The target is an NmrA-like domain-containing protein from the Bacteroidota/Chlorobiota group, possibly a single domain of it. Its binding site combines helices bearing nonpolar and charged side chains with loops rich in glycine and serine.

Target sequence: MILITGANGHLGGATIDFLLKKNPNSKIKALVRAEEKGKDFKAKGVELAIGDYLNYDSLVNAFKGVETFLLVSSSTMGDRHAQHANAIKAAKQNGVKHIVYTSVLGGNPNSKFSAGIDHYKTEEDIKNSGIAYTIMRNTYYADFLPDIIGNALESGAIYYSSGNAKINFAARINMAEANAVVLSDITNHQNKIYEITSGSKYTFDEIAGMLSEITGKQIKYVDIPVEALKENIIKFGMPKEVAELMGSIAESMKAGEFDFIDPTLEKLLGRKPVDLKDFLLNVYKK

Starting binder, a 65-residue minibinder: MKSLEERLLENRKEFLQYLRMYINMVLSESGDLDSPEVQKTISRALENNPEKAKEVVEDYKKENQ

This is the structural model for those sequences.
């Protein structure tokens, strides 16, 4: 029995789909907050566990009969590490044999990315648990680029704060497939830390060039200070904590934390990951 | 000095971009738009730009239920 947390998210949900594609008879349990959130999983033959990271007893019940679990990172800004610690503790109490964890590239305890520190702490908790593990250190999802690009097709510019840094973006669907590859062959992935990247890295100047080619428009990159980015987010109505989170993403890129290429995603997939230009073509060409 | 209408139009465009980015971050991983922390954040954004925040949140809820 494989337990998938974050099952209602895009990464966890797609992982379930890839597991079922590999083996329709896979024994999968999806953690969902309420039964109505799980009706699509039940239609696929997936078992439900009702609970959440904040309810420890629900986690203990969810782990009954579970040998392997995918810990998809919590989306919370305030107690992410504590939520993950609850899941690890409940898994250990129930004799879970293997944890696969969706971490972040580099494993940096001094990351500029605010969630990066929580990922580092969670990796340490997993290593200290005595449970066998596979840590999937994911680069930034290409799926976030349309939000960063914003209205650039209309305005003629991408305004962001990555400086001249190269960033490796990878498609979330490739990361979900990699999770399923690991989960379906778990004995070959014990006590591994994987850097999960696409095969290419680009500056935002290069990304603007790709968009210009794809759309036939003149689109440029305009680098602004991170403090100006955060001030704009607040000015236009978002809460301060969201501005700090989004600023930390830009700071981590500018610091070179995602300027890296590793072959592991390609090896796990058995093919080249989705190329960023092809990803952008798929979103912007119509 | 810009009029109230002009300021609201500027805020509307940029507000939608940033709210969508936040919601997409939640949907990418946990997918739990109903968590207390996420709802608190959305409620604060709604206080600033209620008509457009409601539209974006309802669109994402429909697509992900």
């Amino acid at each position: 029995m494989i337990l998938i947390t974050g099952a209602n998210g895009h990464l966890g949900g797609a992982t379930i789909d890839f597991l079922l594609k590999k083996n329709p008879n896979s024994k999968i349990k999806a953690l969902v907050r309420a039964e109505e959130k799980g009706k699509d999983f039940k239609a696929k033959g997936v078992e439900l566990a009702i609970g959440d990271y904040l309810n420890y007893d629900s986690l203990v019940n969810a782990f009954k009969g579970v040998e392997t679990f995918l810990l998809v990172s919590s989306s919370t800004m305030g107690d992410r590490h504590a939520q993950h610690a609850n899941a690890i503790k409940a898994a250990k109490q129930n004799g879970v044999k293997h944890i696969v964890y969706t971490s972040v590239l580099g494993g940096n305890p001094n990351s500029k990315f605010s969630a990066g520190i929580d990922h580092y702490k969670t990796e340490e908790d997993i290593k200290n648990s005595g449970i066998a593990y596979t840590i999937m250190r994911n680069t930034y999802y290409a799926d976030f680029l349309p939000d960063i690009i914003g209205n650039a097709l209309e305005s003629g510019a991408i305004y962001y704060s990555s400086g001249n840094a190269k960033i490796n973006f990878a498609a979330r669907i490739n990361m979900a497939e990699a999770n399923a590859v690991v989960l379906s062959d778990i004995t070959n992935h014990q006590n591994k830390i994987y850097e999960i990247t696409s095969g290419s890295k680009y500056t935002f100047d290069e990304i603007a060039g790709m968009l210009s080619e794809i759309t036939g428009k003149q689109i440029k990159y305009v680098d602004i200070p991170v403090e100006a980015l955060k001030e704009n987010i607040i000015k236009f109505g978002m809460p301060k904590e969201v501005a700090e989170l989004m600023g930390s993403i830009a700071e981590s890129m500018k610091a070179g934390e995602f300027d890296f290429i590793d072959p592991t995603l390609e090896k796990l997939l058995g093919r080249k990951p989705v190329d960023l230009k092809d990803f952008l073509l798929n979103v912007y060409k119509k | 000095m810009k009029s109230l209408e002009e300021r609201l139009l500027e805020n509307r465009k940029e507000f939608l971009q940033y709210l969508r980015m936040y919601i997409n971050m939640v949907l990418s991983e946990s997918g739990d738009l109903d968590s207390p922390e996420v709802q608190k954040t959305i409620s604060r954004a709604l206080e600033n730009n209620p008509e457009k925040a409601k539209e974006v949140v309802e669109d994402y809820k429909k697509e992900n239920q």

The binder's first helix lies along the target's Phe144, Asp147, Phe236 and Met238, and its end meets the target backbone from Gly9 to Leu11. A loop then passes the target's Arg33 and Lys37, and the second helix reaches target residues Thr76 and Gly237 to Glu241. Each round mutates the binder and compares it with the baseline, the best design so far. All structures and outcomes here come from computation, and none from measurement.

Round 1 changes Ser35 to Ala and Arg44 to Lys, and predicted binding is essentially unchanged. Loop position 35 only grazes the target's Arg33 in either form. Lysine keeps the positive charge and, like arginine, rests on the target's Pro239 and forms a salt bridge with Glu241. The baseline stays.

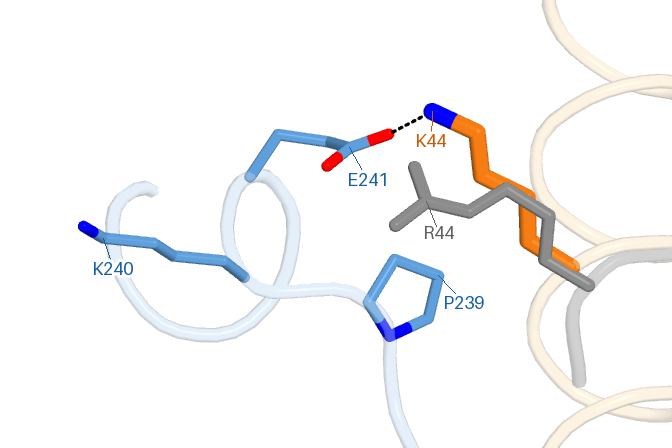
Arg44 to Lys near target Pro239 and Glu241, with the old side chain gray, the new one orange and target residues blue. The close-ups each come from a single predicted structure, whose polar contacts are dashed; the discussion ignores those that don't recur across predictions.

Round 2 combines Glu14 to Met, Met21 to Gln, Ser35 to Ala and Glu37 to Asp, which together are predicted to stabilize the complex. Met14 offers the target's Phe236 a nonpolar partner in place of an acid. Gln21 keeps contact with the target's Asp147 and Met246 but leaves Ile148. The shorter Asp37 retains the hydrogen bond to the target's Thr76 and, although it loses those to the Met77 and Gly78 backbone, escapes the like charge of Asp79. Either the nonpolar match or the reduced repulsion could explain the gain. All four mutations enter the baseline.

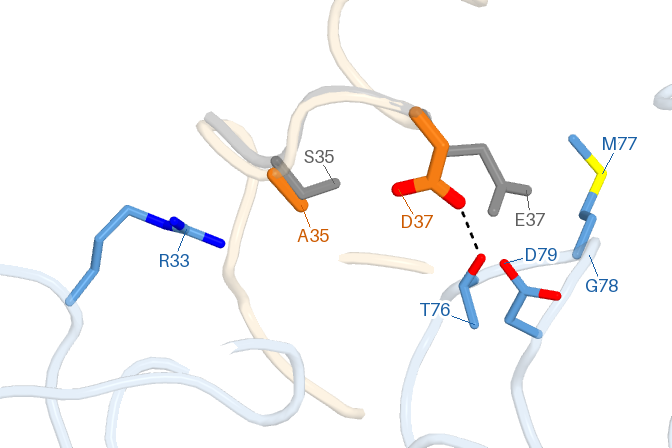
Glu37 to Asp and Ser35 to Ala, with target Arg33, Thr76, Met77 and Asp79.

In round 3, Leu27 to Gln, Ser30 to Gln, Ala35 to Leu and Arg44 to His give a design predicted to bind far worse. Gln27 keeps its backbone bond to the target's His10, and Leu35 gains contact with Arg33. However, Gln30 loses serine's hydrogen bonds to the target's Gly9 backbone and Ser75, keeping only its backbone link to the latter, and His44 loses the Glu241 salt bridge. The added contacts apparently cannot replace these polar ones.

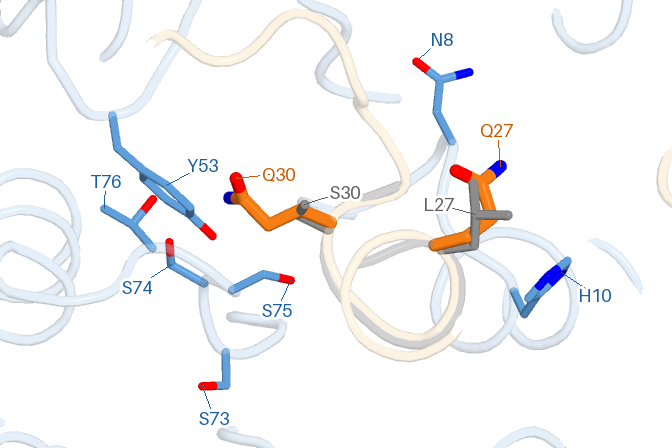
Ser30 to Gln and Leu27 to Gln, with target His10, Ser74 and Ser75.

Round 4 introduces Gln21 to Phe, Val26 to Thr, Glu29 to Leu and Asn48 to Ser, and is predicted to destabilize the complex. Phe21 adds contact with the target's Phe144 and Ile148, while Ser48 preserves the hydrogen bond to Gly237. The cost may lie near the end of the first helix, where Thr26 loosens against the target's Ser75 and Leu29 cannot form glutamate's salt bridge with Arg80.

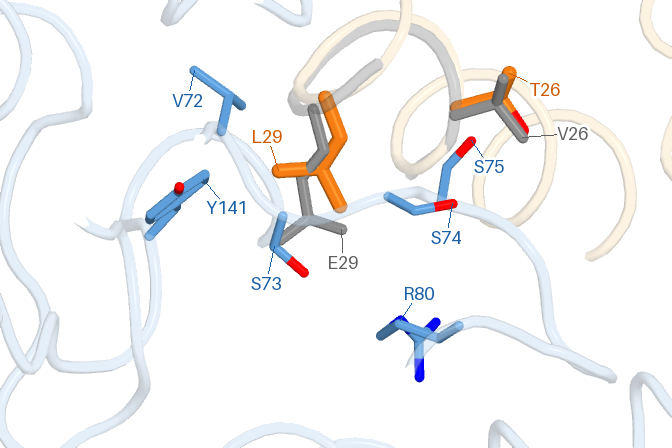
Glu29 to Leu and Val26 to Thr, with target Ser75 and Arg80.

With Glu10 to Lys, Tyr18 to Lys, Glu29 to Asp and Asp34 to Gly, the round 5 design is predicted to bind much worse. Lys18 places a charge against the target's nonpolar Ile233 and Met238, and both it and Lys10 lose touch with Phe236. Asp29 trades the target's Arg80 for a hydrogen bond to Tyr141, suggesting that reach matters as well as charge. Gly34 gives up the salt bridge to the target's Lys37.

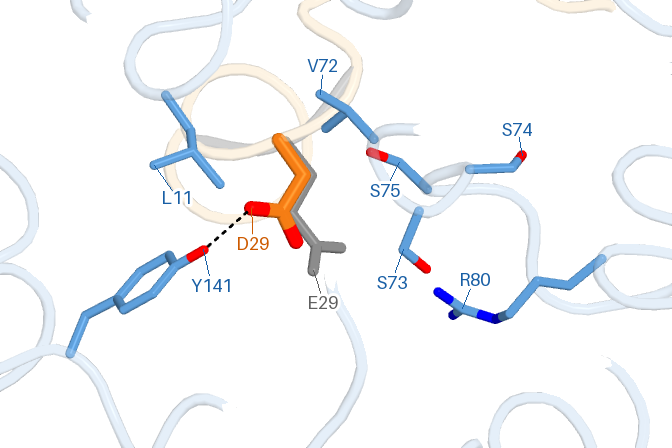
Glu29 to Asp, with target Arg80 and Tyr141.

Round 6 makes Val26 to Ala, Glu29 to Gln, Asp37 to Glu and Arg44 to Lys, and the complex is predicted to be strongly destabilized. Ala26 exchanges packing on the target's Ser75 for a backbone hydrogen bond. Neutral Gln29 loses the salt bridge to the target's Arg80, and Glu37 touches Thr76 without bonding to it. Lys44 keeps its contacts, as in round 1, making the other three likelier causes.

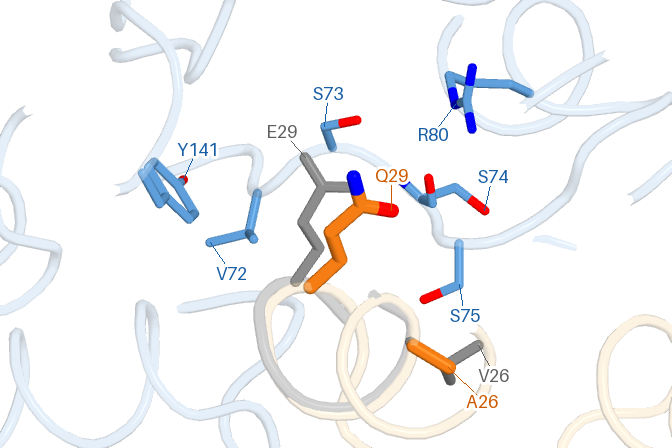
Glu29 to Gln and Val26 to Ala, with target Ser75 and Arg80.

Met25 to Leu, Leu27 to Glu, Ser30 to Asp and Ala35 to Asp, in round 7, leave predicted stability about the same. Leu25 still meets the target's Phe144 and Ile249, and Glu27 keeps the backbone bond to His10. Asp30 leaves the target's Gly9 and Ser75 but finds hydrogen bonds to Gly6, Tyr53 and Ser73, while Asp35 pairs with Arg33. These gains may offset the losses, which include the bond from binder Asp37 to target Thr76. The baseline is retained.

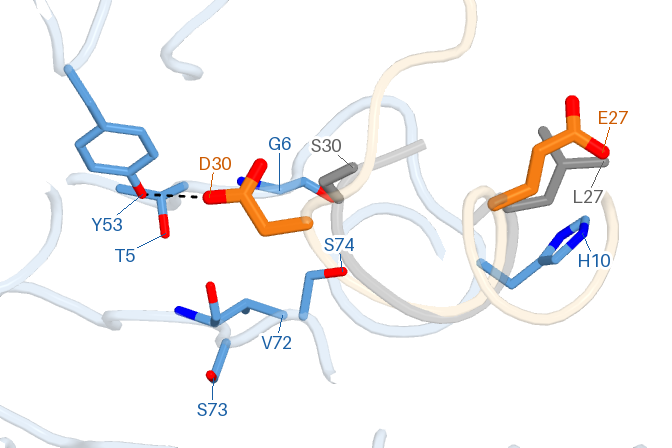
Ser30 to Asp and Leu27 to Glu, with target Gly6, His10, Tyr53 and Ser73.

Round 8 pairs Pro36 to Glu with Asp37 to Leu, and the binder is predicted to bind far worse. No reliable binding arrangement emerges, so the new contacts are unknown. Leucine cannot reproduce aspartate's hydrogen bond to the target's Thr76, and removing proline, which only brushes Arg33, may disturb the start of the second helix.

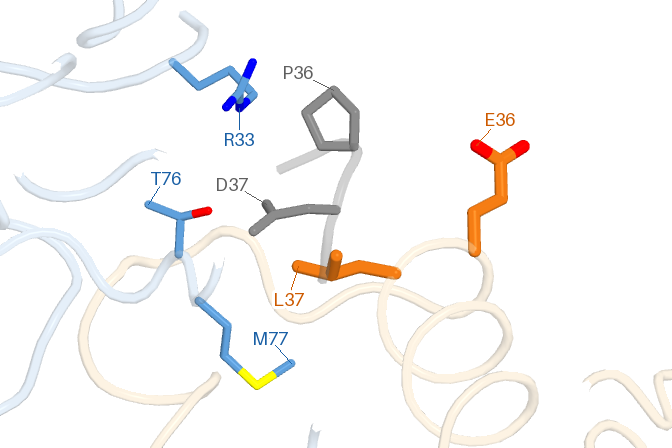
Asp37 to Leu and Pro36 to Glu, laid onto the earlier design's pose, with target Arg33, Thr76 and Met77.

Round 9 brings Asp34 to Thr, Asp37 to His, Arg44 to Leu and Lys52 to Glu, a set predicted to destabilize the complex. Every mutation removes a polar link to the target: position 34 to Lys37, position 37 to Thr76, position 44 to Glu241 and position 52 to the Ile234 backbone. Leu44 still lies against the target's Pro239, but packing seems insufficient compensation.

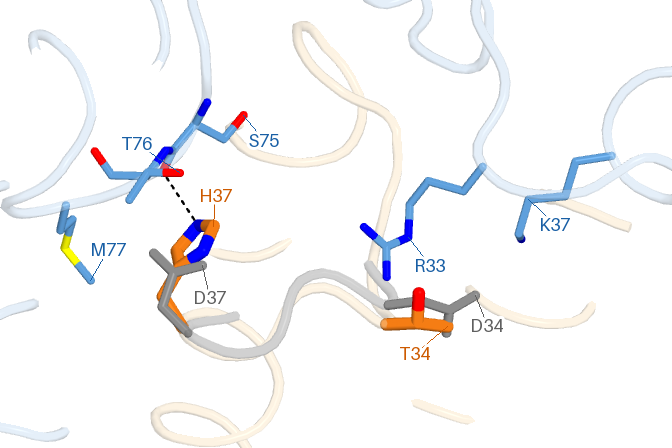
Asp37 to His and Asp34 to Thr, with target Arg33, Lys37 and Thr76.

In round 10, Leu19 to Val, Asn24 to Ile, Asp32 to Glu and Asn48 to Phe are predicted to destabilize the complex severely. The binder cannot be placed with confidence. The original residues respectively pack against the target's Met238, hydrogen-bond to Asp147, pair with Arg33 and hydrogen-bond to Gly237. Nonpolar side chains at 24 and 48 cannot supply those bonds, though the cause remains uncertain.

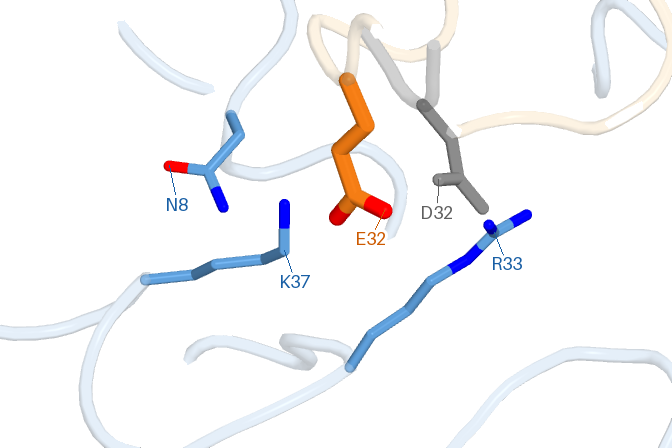
Asp32 to Glu, with target Asn8, Arg33 and Lys37.

Round 11 applies Phe15 to Met, Arg20 to Lys, Asp34 to Ser and Arg44 to Asn, and the design is predicted to bind much worse. Met15 keeps the target's Phe236 but loses Gly237 and Met238, while Lys20 only skims Asp147. Ser34 and Asn44 lose the salt bridges to the target's Lys37 and Glu241, a possible cost shared with round 9.

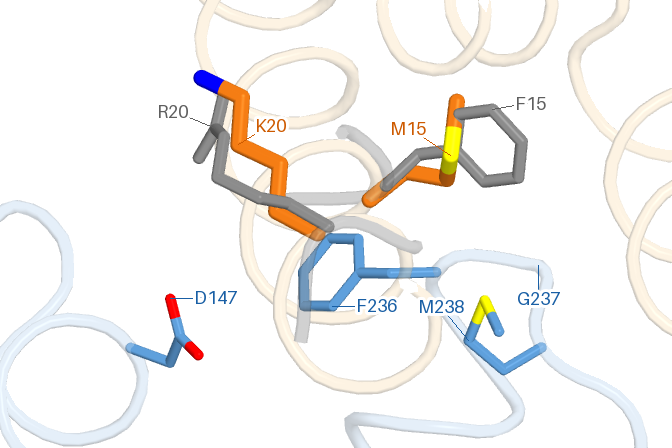
Phe15 to Met and Arg20 to Lys, with target Asp147, Phe236, Gly237 and Met238.

Asn24 to Asp and Ser30 to Thr make up round 12, whose design is predicted to bind far worse. Asp24 replaces a hydrogen bond to the target's Asp147 with a close approach of like charges. Thr30 keeps serine's hydrogen bonds and adds contact with the target's Ser74. Repulsion or crowding by the extra methyl group could be responsible, and this round cannot separate them.

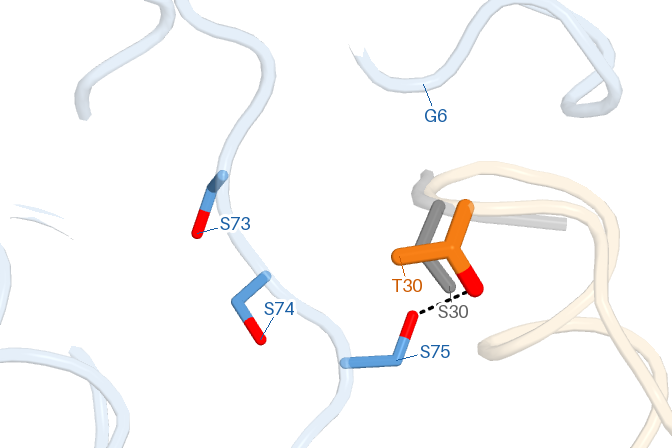
Ser30 to Thr, with target Gly6, Ser73, Ser74 and Ser75.

Round 13 changes Val26 to Ala, Pro36 to Ala, Arg44 to Lys and Asn48 to Asp, and a large destabilization is predicted. Asp48 lacks the amide donor with which asparagine bonds to the target's Gly237 backbone. Ala26 again gives up packing on the target's Ser75, and Ala36 has no lasting contact. This time Lys44 also misses the target's Glu241, so its salt bridge appears to depend on context.

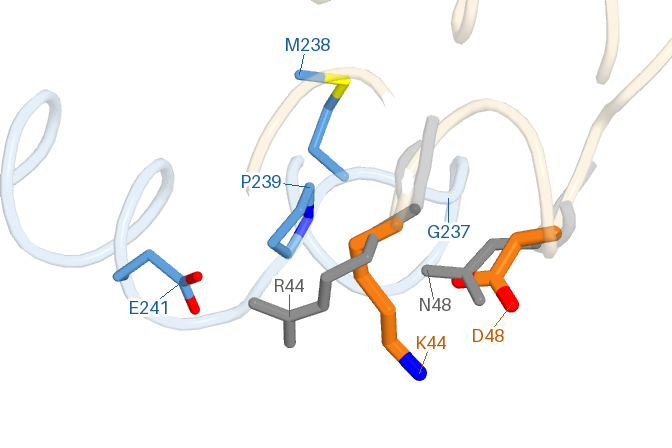
Arg44 to Lys and Asn48 to Asp, with target Gly237, Pro239 and Glu241.

In round 14, Met14 to Glu and Gln17 to Val yield a binder predicted to bind much worse. Glu14 still touches the target's Phe236 and adds a hydrogen bond to Asn151, while Val17 settles against Gly150. The contacts do not explain the decline. It would fit a preference for methionine beside Phe236, but valine's poor helix propensity is another candidate.

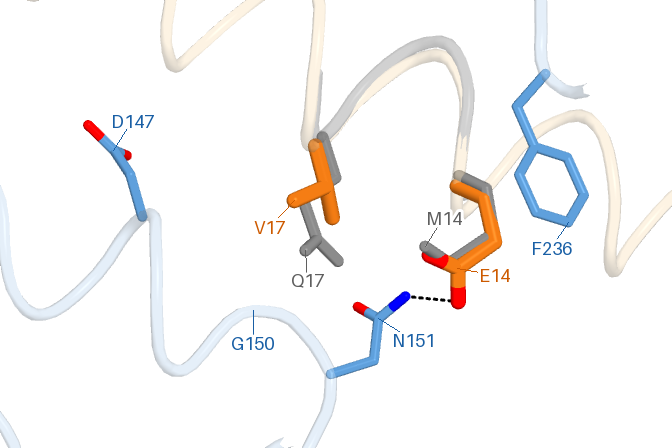
Gln17 to Val and Met14 to Glu, with target Gly150, Asn151 and Phe236.

Round 15 combines Gln21 to Ala, Val26 to Leu, Leu27 to Pro and Glu29 to Phe, and is predicted to destabilize the complex greatly. Pro27 loses the backbone bond to the target's His10, and neighboring binder Ser28 loses its own to Leu11, suggesting that proline distorts the helix end. Ala21 no longer reaches the target's Met246. Leu26 and Phe29 both touch the target's Ser75, but the Arg80 salt bridge is gone.

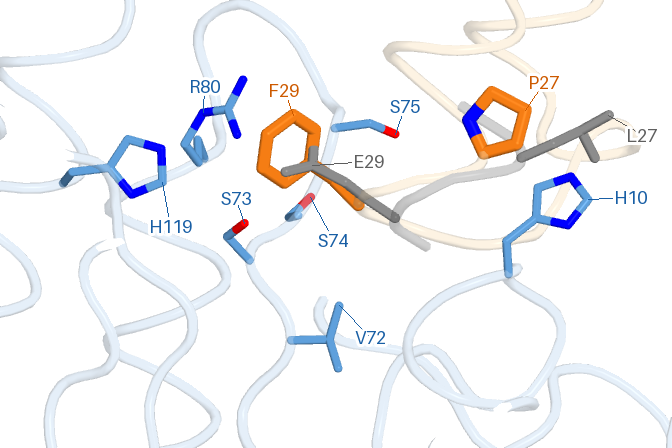
Glu29 to Phe and Leu27 to Pro, with target His10, Ser75 and Arg80.

With Asn24 to Asp and Pro50 to Ala, the round 16 design is predicted to bind better. Asp24 again faces the like charge of the target's Asp147, but now also touches Phe144. Position 50 has no steady target contact in either form, so alanine may act by regularizing the second helix. Binder Tyr18 and Tyr22 gain contact with the target's Asn232 and Met238, respectively, as Phe15 withdraws. Asp24 is thus tolerable here, which shifts suspicion in round 12 toward Thr30 without showing that Asp24 itself helps. Both mutations join the baseline.

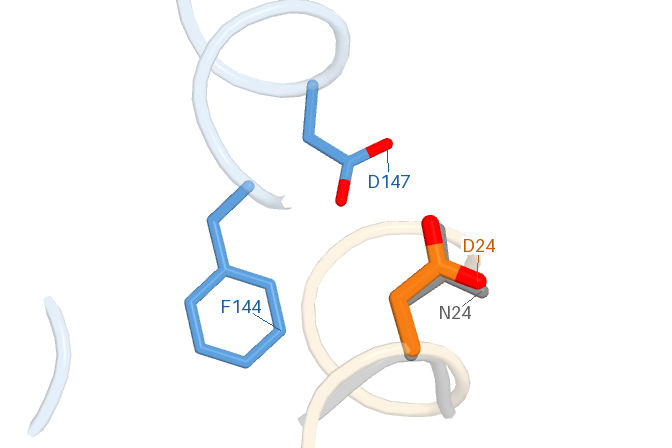
Asn24 to Asp, with target Phe144 and Asp147.

Round 17 makes Asn11 to Lys, Met14 to Gly, Gln21 to Glu and Gly31 to Asn, and the result is predicted to bind far worse. With no dependable model of the complex, the reasons are conjectural. Gly14 removes the side chain that meets the target's Phe236, and Glu21 would bring another acid near Asp147. Asn11 and Gly31 make only glancing contacts, although the loop may need glycine's flexibility.

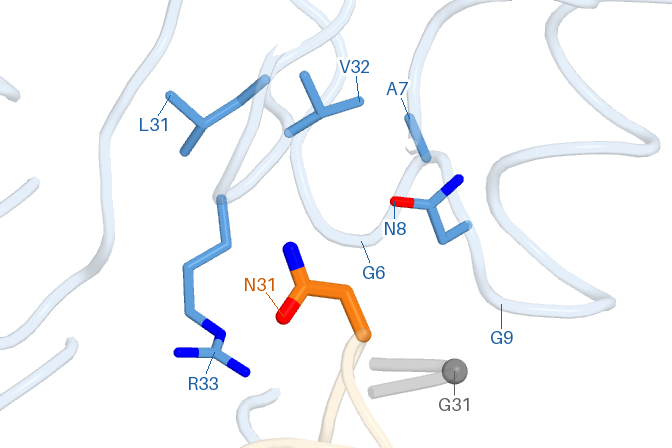
Gly31 to Asn, laid onto the earlier design's pose, with target Asn8, Gly9 and Arg33.

The best design is that of round 16, carrying Met14, Gln21, Asp24, Ala35, Asp37 and Ala50. It has a confidently modelled interface and is predicted to bind far better than the starting binder.

Final sequence: MKSLEERLLENRKMFLQYLRQYIDMVLSESGDLDAPDVQKTISRALENNAEKAKEVVEDYKKENQ

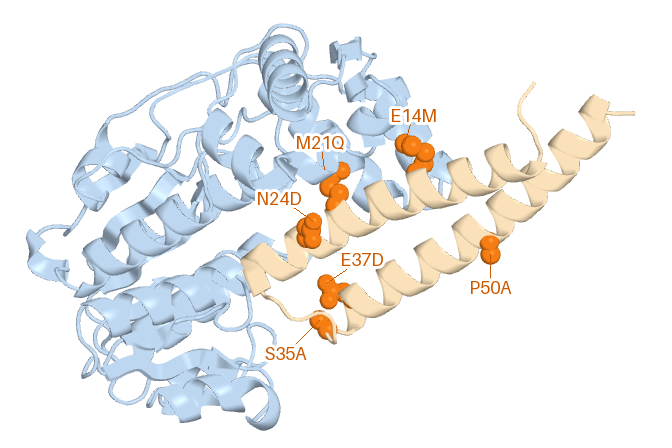
The whole final complex, with the target pale blue, the binder pale orange and side chains that differ from the start as orange spheres.

Since no mutation is tested alone, the preferences at individual positions remain inferences. Along the first helix, the predictions favor nonpolar or aromatic residues at binder positions 14, 18, 19, 22 and 25, covering the target's Phe236, Met238, Val242 and Phe144. Gln21 suits the boundary between the target's Asp147 and Met246, and binder Arg20 pairs with Asp147 in the final model, perhaps easing the repulsion from Asp24. The helix end needs its backbone bonds to target Gly9, His10 and Leu11, with serine at 30 or possibly aspartate. Designs also fare better with Val26 and Glu29 retained, although neither is a prominent final contact.

Beyond this helix, the predictions favor aspartates at binder positions 32, 34 and 37 for the target's Arg33, Lys37 and Thr76, a long basic residue at 44 for Glu241, and a hydrogen-bond donor such as Asn48 for the Gly237 backbone. They weigh against proline at 27, lysine at 18, threonine or glutamine at 30, and exchanging these polar links for packing alone.